Engineer: The target is a bacterial YCII-related domain-containing protein: MFIIDLKYIVPLEQLDEHMAAHVKYLDKYYKADVFIMSGRKVPRTGGIILAQADSKEILEKIIADDPFHQHKLAKFTITEFIASQSHPDLKGLIR

The starting binder is a nanobody: EVQLVESGGGLVQAGGSLRLSCVASGITISSRLLAWYRQPPGNERDWVATIYKSSIDYADSVKGRFTVSRDNAKNTLYLQMNSLEPEDTATYYCWDKDLNIWGQGTLVTVSS

Co-folded model of the target and the binder:
Amino acid sequence: MFIIDLKYIVPLEQLDEHMAAHVKYLDKYYKADVFIMSGRKVPRTGGIILAQADSKEILEKIIADDPFHQHKLAKFTITEFIASQSHPDLKGLIR
Amino acid sequence: EVQLVESGGGLVQAGGSLRLSCVASGITISSRLLAWYRQPPGNERDWVATIYKSSIDYADSVKGRFTVSRDNAKNTLYLQMNSLEPEDTATYYCWDKDLNIWGQGTLVTVSS
């Protein structure tokens, strides 16, 4: 399991210009069962993505497909963890 | 209470056009990230188009045929669908990203 932390490094207006393409990107990887959950930070300084992938290297390629990465709009930090406990409603989604 | 209500679905001949509406209440759509999704019979829900401020994007299968727009005075999101094909047959939903709220859908059937 991975946490992808996005830290915005440009004014929000530049993020906004690519937001629809970013949502299209997220949908692609939800459909591929890679992304489990995502949302914006409060306050809006970035975003969080909860992901499952076979390796960090595979996930780095997936991150490179993000318009926010391609246009250098955010800094991406990956934290790997072992999902040892979860709410019962999430158990069927986690491998 | 926030609600999204789709309308404008119906039966249309292949090559025809249709405009769907999604009327929002409890939110002001002008600053919202909104999207259209569709669910073909017996299939999963597919992304169609997204609008956020001036940022707009479309699924490749509808690009050039479908146009998303909004009327802030009517608090309404639109999907203009041109050159309809039988493969466009689906229930169409509008969605608010931050609230993760869906409308109840409107059925579009495209006959050959």
């Amino acid at each position: 399991m991975f946490i992808i932390d996005l830290k915005y490094i440009v004014p929000l207006e530049q993020l906004d210009e690519h937001m629809a393409a970013h949502v299209k990107y997220l949908d692609k990887y939800y459909k591929a069962d890679v992304f489990i959950m995502s949302g914006r930070k409060v306050p809006r300084t970035g975003g969080i993505i909860l992901a499952q992938a076979d390796s960090k290297e595979i996930l780095e390629k997936i991150i490179a497909d993000d318009p926010f990465h391609q246009h250098k709009l955010a800094k991406f930090t990956i934290t790997e963890f072992i999902a040892s406990q979860s709410h019962p409603d999430l158990k069927g989604l986690i491998r | 209470e926030v609600q999204l209500v789709e309308s404008g679905g119906g039966l249309v001949q292949a090559g025809g056009s249709l405009r769907l509406s999604c009327v929002a209440s409890g939110i002001t759509i002008s600053s919202r990230l909104l999207a259209w999704y569709r669910q073909p019979p017996g299939n999963e829900r597919d992304w169609v188009a997204t609008i956020y401020k001036s940022s707009i994007d479309y699924a490749d299968s509808v690009k050039g045929r479908f146009t998303v727009s909004r009327d802030n005075a009517k608090n309404t999101l639109y999907l203009q669908m041109n050159s309809l094909e039988p493969e466009d047959t689906a229930t169409y939903y509008c969605w608010d990203k931050d609230l993760n709220i869906w409308g109840q859908g409107t059925l579009v059937t495209v006959s050959s």

Where do they meet?

Analyst: Mainly along a helical stretch of the target from D16 to K31, with R40 on a strand and R44 in a loop. Nonpolar M19, A20 and V23 lie among these charged residues. All structures and binding outcomes here are computed predictions, not measurements. Numbering is sequential along each chain, with no antibody scheme.

Engineer: The first trial mutates the binder with Y52->H + D98->N. In CDR2, Y52 touches target D16 and M19 and hydrogen-bonds to R44. In CDR3, D98 forms a salt bridge with target R40. Is the pair favourable or unfavourable?

Analyst: Strongly unfavourable in the prediction, so the start remains the parent sequence, the one we build on. No reliable binding arrangement emerges. Shrinking the ring and removing the charge facing R40 could both contribute.

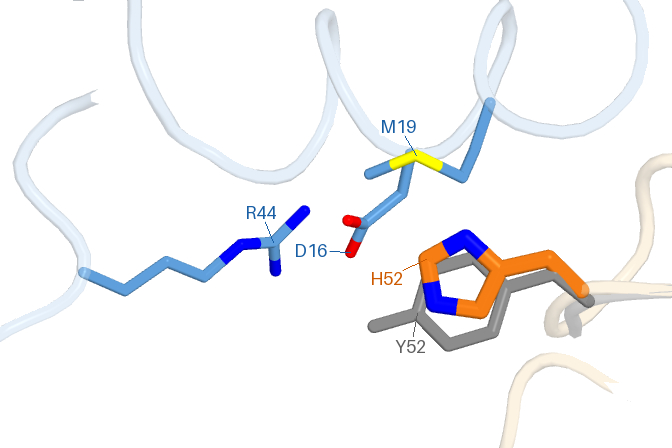
Y52->H is overlaid on the earlier pose, with the old side chain gray, the new one orange and target D16, M19 and R44 blue. Throughout, dashed lines are the polar contacts of just the one model drawn; the text goes by what most predictions agree on, which may be fewer bonds.

Engineer: What does K53->R + D57->E do? Both are in CDR2. K53 pairs with target D16 near the like-charged R44, while D57 touches target A20 and pairs with K24.

Analyst: It greatly impairs predicted binding and is dropped. Both charges are conserved, yet the binder cannot be placed with confidence, so side-chain shape or reach may matter at one or both positions.

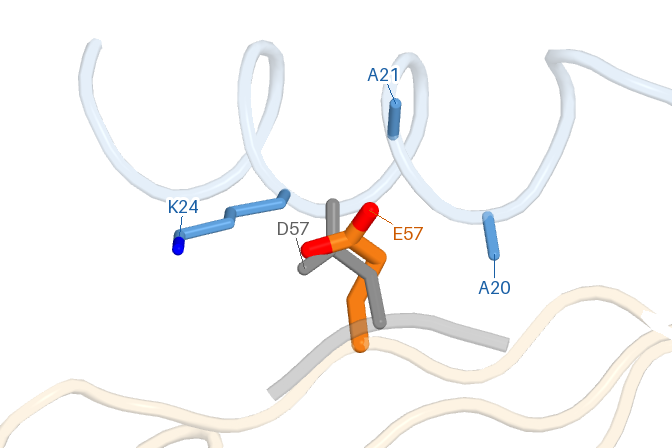
D57->E is shown with target A20, A21 and K24.

Engineer: How would you classify D57->E + K97->Y? D57 has those same contacts, and K97 in CDR3 rests against target V23.

Analyst: Affinity-enhancing, as modelled, and it becomes the parent sequence. E57 keeps the A20 contact and K24 salt bridge and adds target A21. Y97 meets target M19, V23 and R40, and its ring plausibly suits that partly nonpolar patch better than lysine. Since E57 is tolerated here, suspicion for the previous trial shifts toward R53.

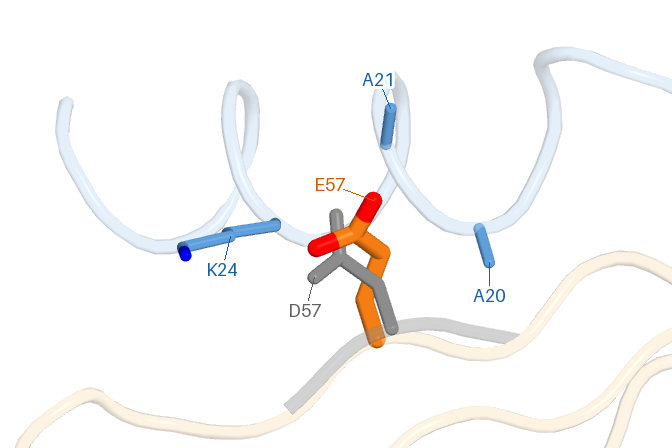
D57->E appears beside target A20, A21 and K24.

Engineer: Characterise L33->I + Y52->F. L33 in CDR1 touches target M19 and V23. Y52 lies against target D16 and M19, now hydrogen-bonding to D16.

Analyst: Favourable: predicted binding improves, and both mutations carry forward. F52 keeps both neighbours without the hydrogen bond, suggesting the hydroxyl is dispensable. I33 retains only M19, and binder Y97 trades target M19 for L26. These contacts don't clearly explain the gain.

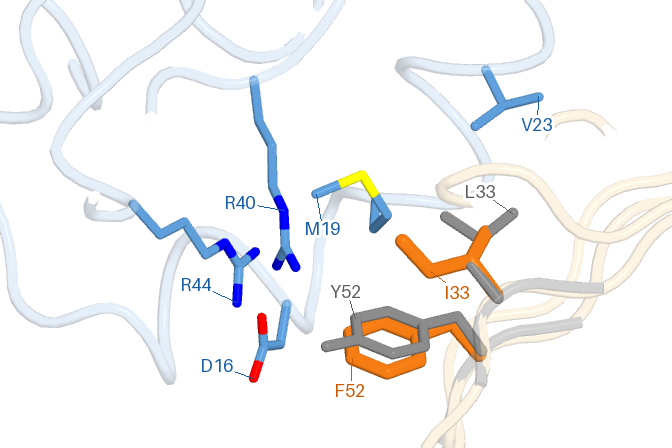
Y52->F and L33->I are shown with target D16, M19, V23, R40 and R44.

Engineer: Take T50->N + S55->F, in CDR2. T50 touches target A20 and V23, and S55 hydrogen-bonds to the target backbone at E17 and A20. Stronger or weaker than the parent sequence?

Analyst: Much weaker by prediction, so neither is kept. N50 adds a hydrogen bond to the A20 backbone, but F55 only leans on E17, and binder D60 loses its salt bridge to target K24. Losing serine's hydrogen bonds is a likely cost.

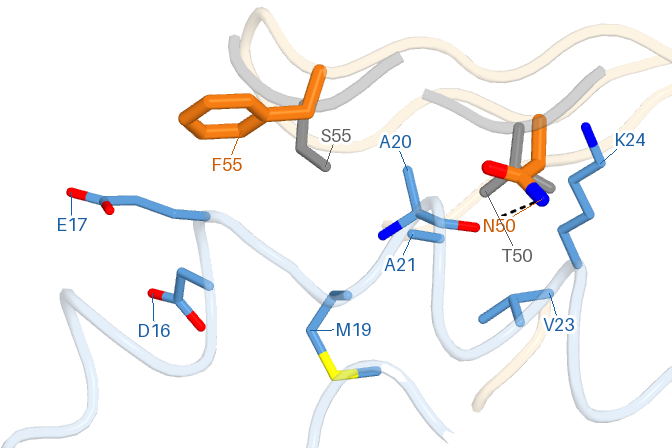
S55->F and T50->N are shown along the target helix, including E17, A20 and V23.

Engineer: Y97->R + D98->V replaces the ring against target V23 and L26 and the acid paired with target R40. True or false: it binds less tightly than the parent sequence.

Analyst: True, far less tightly in the prediction, and it is discarded. No dependable pose is found. Removing an acid and adding a positive charge near R40 probably spoils the charge match.

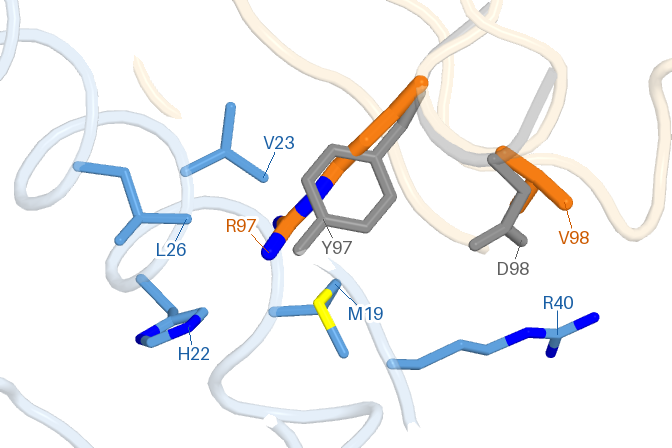
Y97->R and D98->V are overlaid on the earlier pose near target V23, L26 and R40.

Engineer: Is F52->N + S55->G favourable or unfavourable? F52 covers target D16 and M19, and S55 bonds to the helix backbone.

Analyst: Predicted to be very unfavourable, so the parent sequence stands. The binder's placement is uncertain. It gives up both an aromatic surface and a hydrogen-bonding hydroxyl, and either loss could be responsible.

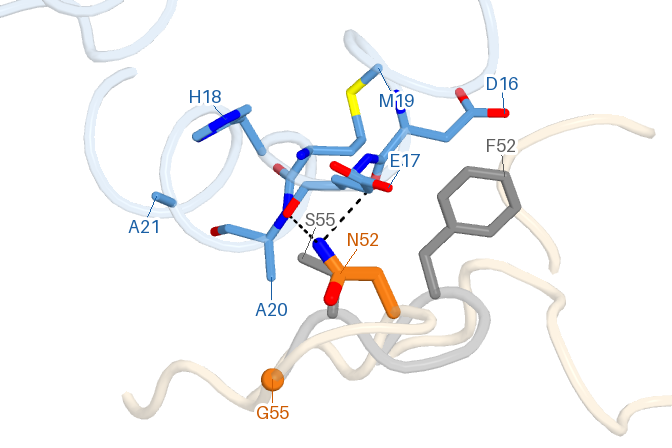
F52->N and S55->G are shown with target D16 through A21.

Engineer: Explain the effect of T28->D + S55->T. T28 in CDR1 has no lasting contact, while S55 touches target E17 and makes its backbone bonds.

Analyst: It impairs modelled binding and is set aside. D28 also makes no lasting contact. T55 still touches E17 but loses the hydrogen bonds despite having a hydroxyl, perhaps because its extra methyl disturbs the geometry.

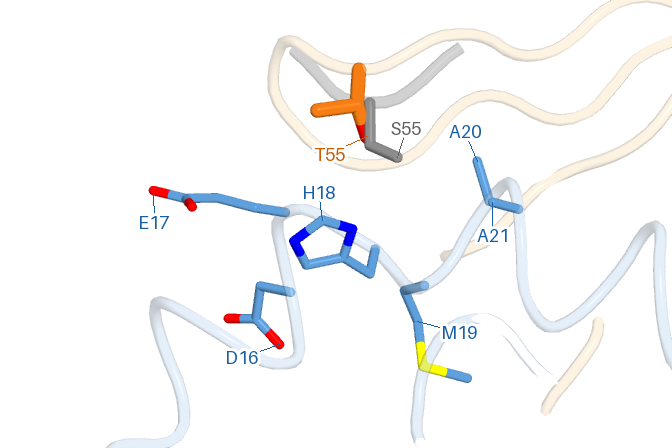
S55->T is shown with target D16 through A21.

Engineer: Classify F52->I + Y97->W. F52 sits against target D16 and M19, and Y97 against target V23 and L26.

Analyst: Sharply affinity-reducing, as computed, and not kept. There is no trustworthy pose to inspect. Both replacements offer nonpolar surface, so shape probably matters: isoleucine lacks the flat ring, and tryptophan may be too large.

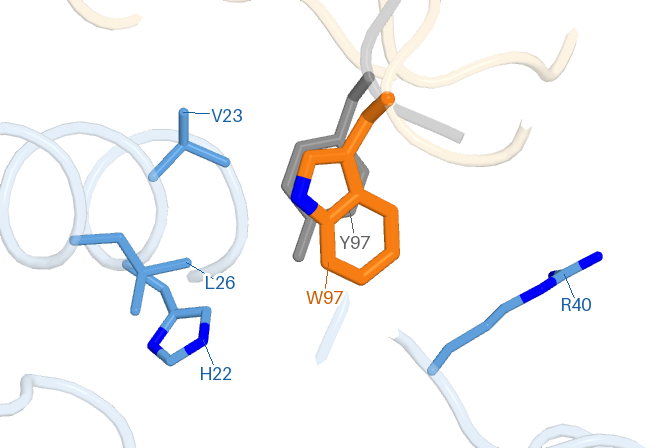
Y97->W is shown with target H22, V23, L26 and R40.

Engineer: How would you characterise T50->I + Y58->W? T50 meets target A20 and V23, and the backbone of Y58 in CDR2 hydrogen-bonds to target K24.

Analyst: Unfavourable: predicted binding suffers, and the parent sequence stays. I50 adds contact with K24, but W58 has no stable partner. Binder D60 loses its K24 salt bridge, and S55 its bond to A20. CDR2 may sit differently, though neither mutation can be singled out.

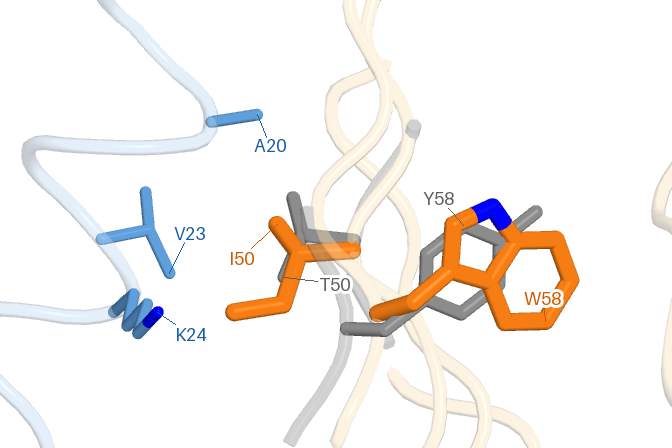
T50->I and Y58->W are shown with target A20, V23 and K24.

Engineer: E57->K + D98->R changes the acids paired with target K24 and R40, respectively. Is that a stronger or weaker binder?

Analyst: It is expected to be far weaker and is dropped. No convincing complex forms in the model. Positive side chains would face positive target residues at both sites, making repulsion the likely reason.

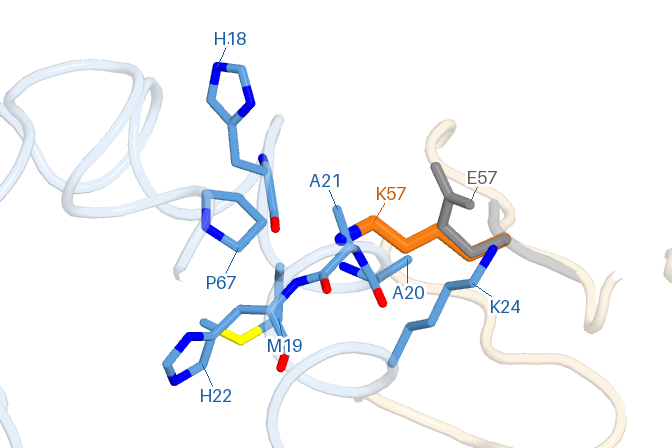
E57->K is overlaid on the earlier pose near target A20, A21 and K24.

Engineer: In I56->W + D98->E, I56 of CDR2 only grazes target A20, and D98 pairs with target R40. True or false: the variant binds less tightly.

Analyst: True, by a wide predicted margin, so the parent sequence is unchanged. W56 still just brushes A20, and E98 lies against R40 with the salt bridge intact. The contacts don't account for this loss.

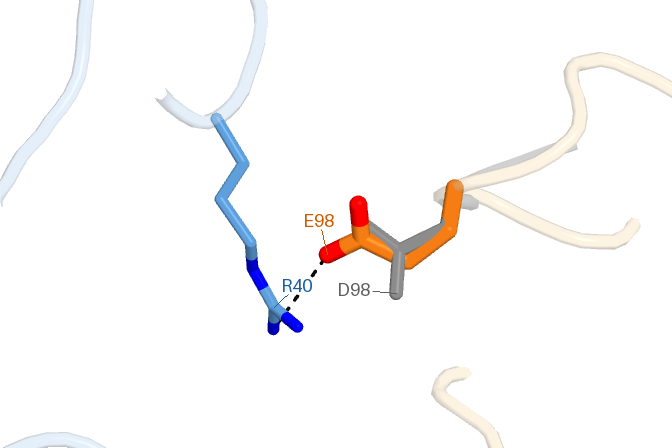
D98->E is shown with target R40.

Engineer: Is I33->L + T50->I favourable or unfavourable? I33 touches target M19, and T50 touches target A20 and V23.

Analyst: Favourable in the prediction, and this becomes the parent sequence. L33 regains V23, I50 extends to target K24, and framework Y37 hydrogen-bonds to target D27. Fuller nonpolar coverage of the helix probably helps. Binder Y58 and D60 lose their bonds to K24 here too, so those losses alone are unlikely to explain the earlier result with W58.

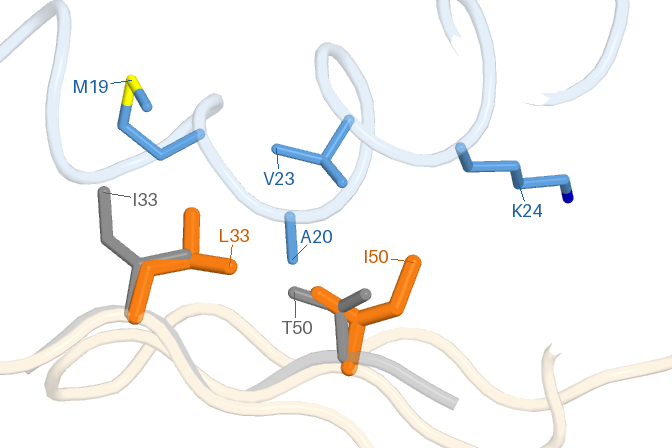
T50->I and I33->L are shown with target M19, A20, V23 and K24.

Engineer: What does L33->I + E57->M do? L33 spans target M19 and V23. E57 touches target A20, A21 and K24, forming a salt bridge with the lysine.

Analyst: It severely impairs computed binding and is not carried forward. M57 keeps the alanines but loses K24, and I33 loses V23. Because I33 appears in an earlier improvement, the missing salt bridge is the likelier cause.

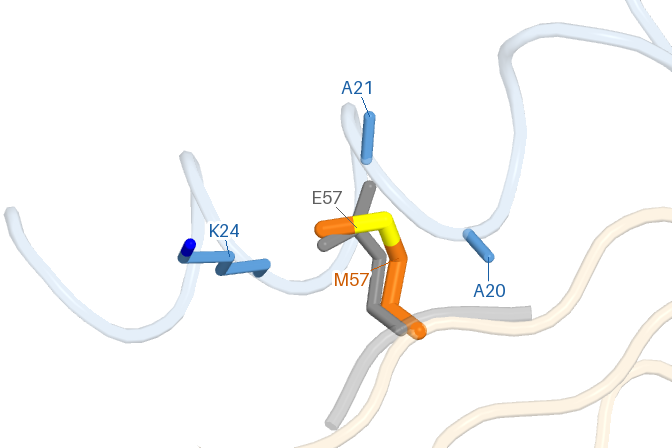
E57->M is shown with target A20, A21 and K24.

Engineer: Classify E57->V + Y97->M. E57 has the same partners, and Y97 now rests on target V23.

Analyst: Strongly affinity-reducing, as predicted, so we keep the parent sequence. V57 touches the same residues without the salt bridge. M97 retains V23, but binder W95 loses it, and Y37 loses its bond to target D27. This again suggests that position 57 needs its charge, although the lost ring may contribute.

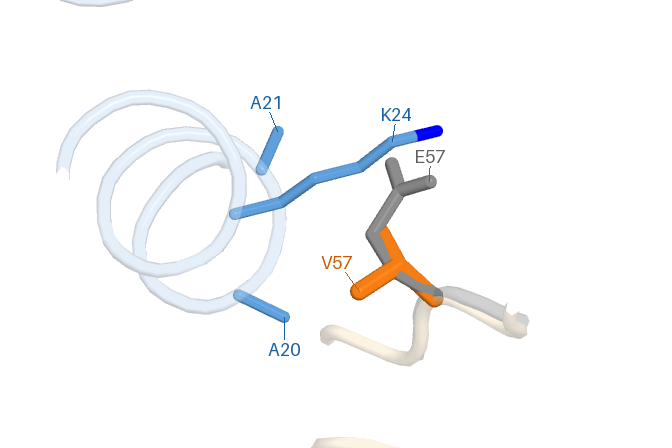
E57->V is shown with target A20, A21 and K24.

Engineer: Characterise K53->E + S55->A. K53 forms a salt bridge with target D16, and S55 bonds to the target backbone at E17 and A20.

Analyst: Unfavourable: modelled binding suffers, and neither is kept. E53 puts a negative charge near D16, while A55 only skims E17 and A20. Repulsion and lost hydrogen bonds probably both count.

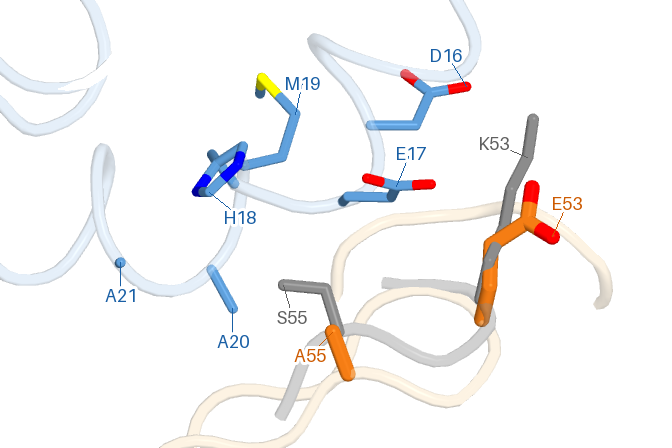
S55->A and K53->E are shown with target D16 through A21.

Engineer: Which design comes out best overall?

Analyst: The one carrying T50->I + Y52->F + D57->E + K97->Y, with L33 restored. Its interface is confidently modelled, and its predicted binding is far better than the start's. Its sequence is: EVQLVESGGGLVQAGGSLRLSCVASGITISSRLLAWYRQPPGNERDWVAIIFKSSIEYADSVKGRFTVSRDNAKNTLYLQMNSLEPEDTATYYCWDYDLNIWGQGTLVTVSS

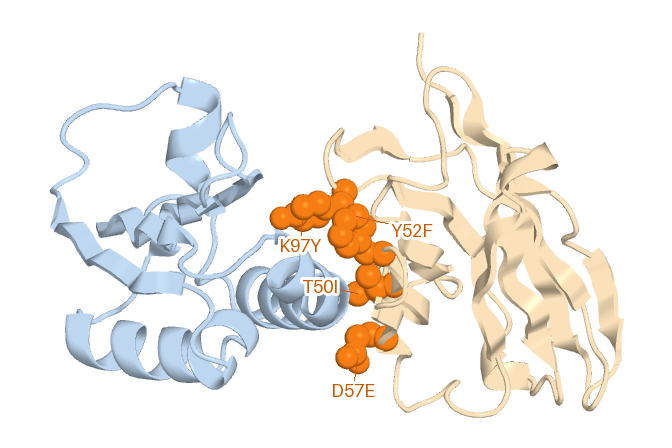
The whole complex shows the target in pale blue and the binder in pale orange, with side chains that differ from the start as orange spheres.

Engineer: What does this target want from a binder?

Analyst: The predictions favour nonpolar cover over target M19, A20 and V23, supplied by the binder's aliphatic L33 and I50 and aromatic F52, W95 and Y97. Around that patch they favour opposite charges: binder K53 with target D16, E57 with K24, D98 with R40, and framework D46 with K31. Binder S55 offers a small hydroxyl side chain to the helix backbone, while framework Y37 and W47 meet target D27.

The mutations come in pairs, so individual preferences remain inferences. Still, the predictions argue against neutralising or reversing the charges at 53, 57 and 98, replacing S55, or removing the rings at 52 and 97. They also disfavour the variants with tryptophan at 56, 58 or 97. Even K53->R and D98->E appear only in designs predicted to bind much worse, so matching the charge may not be enough without matching the shape.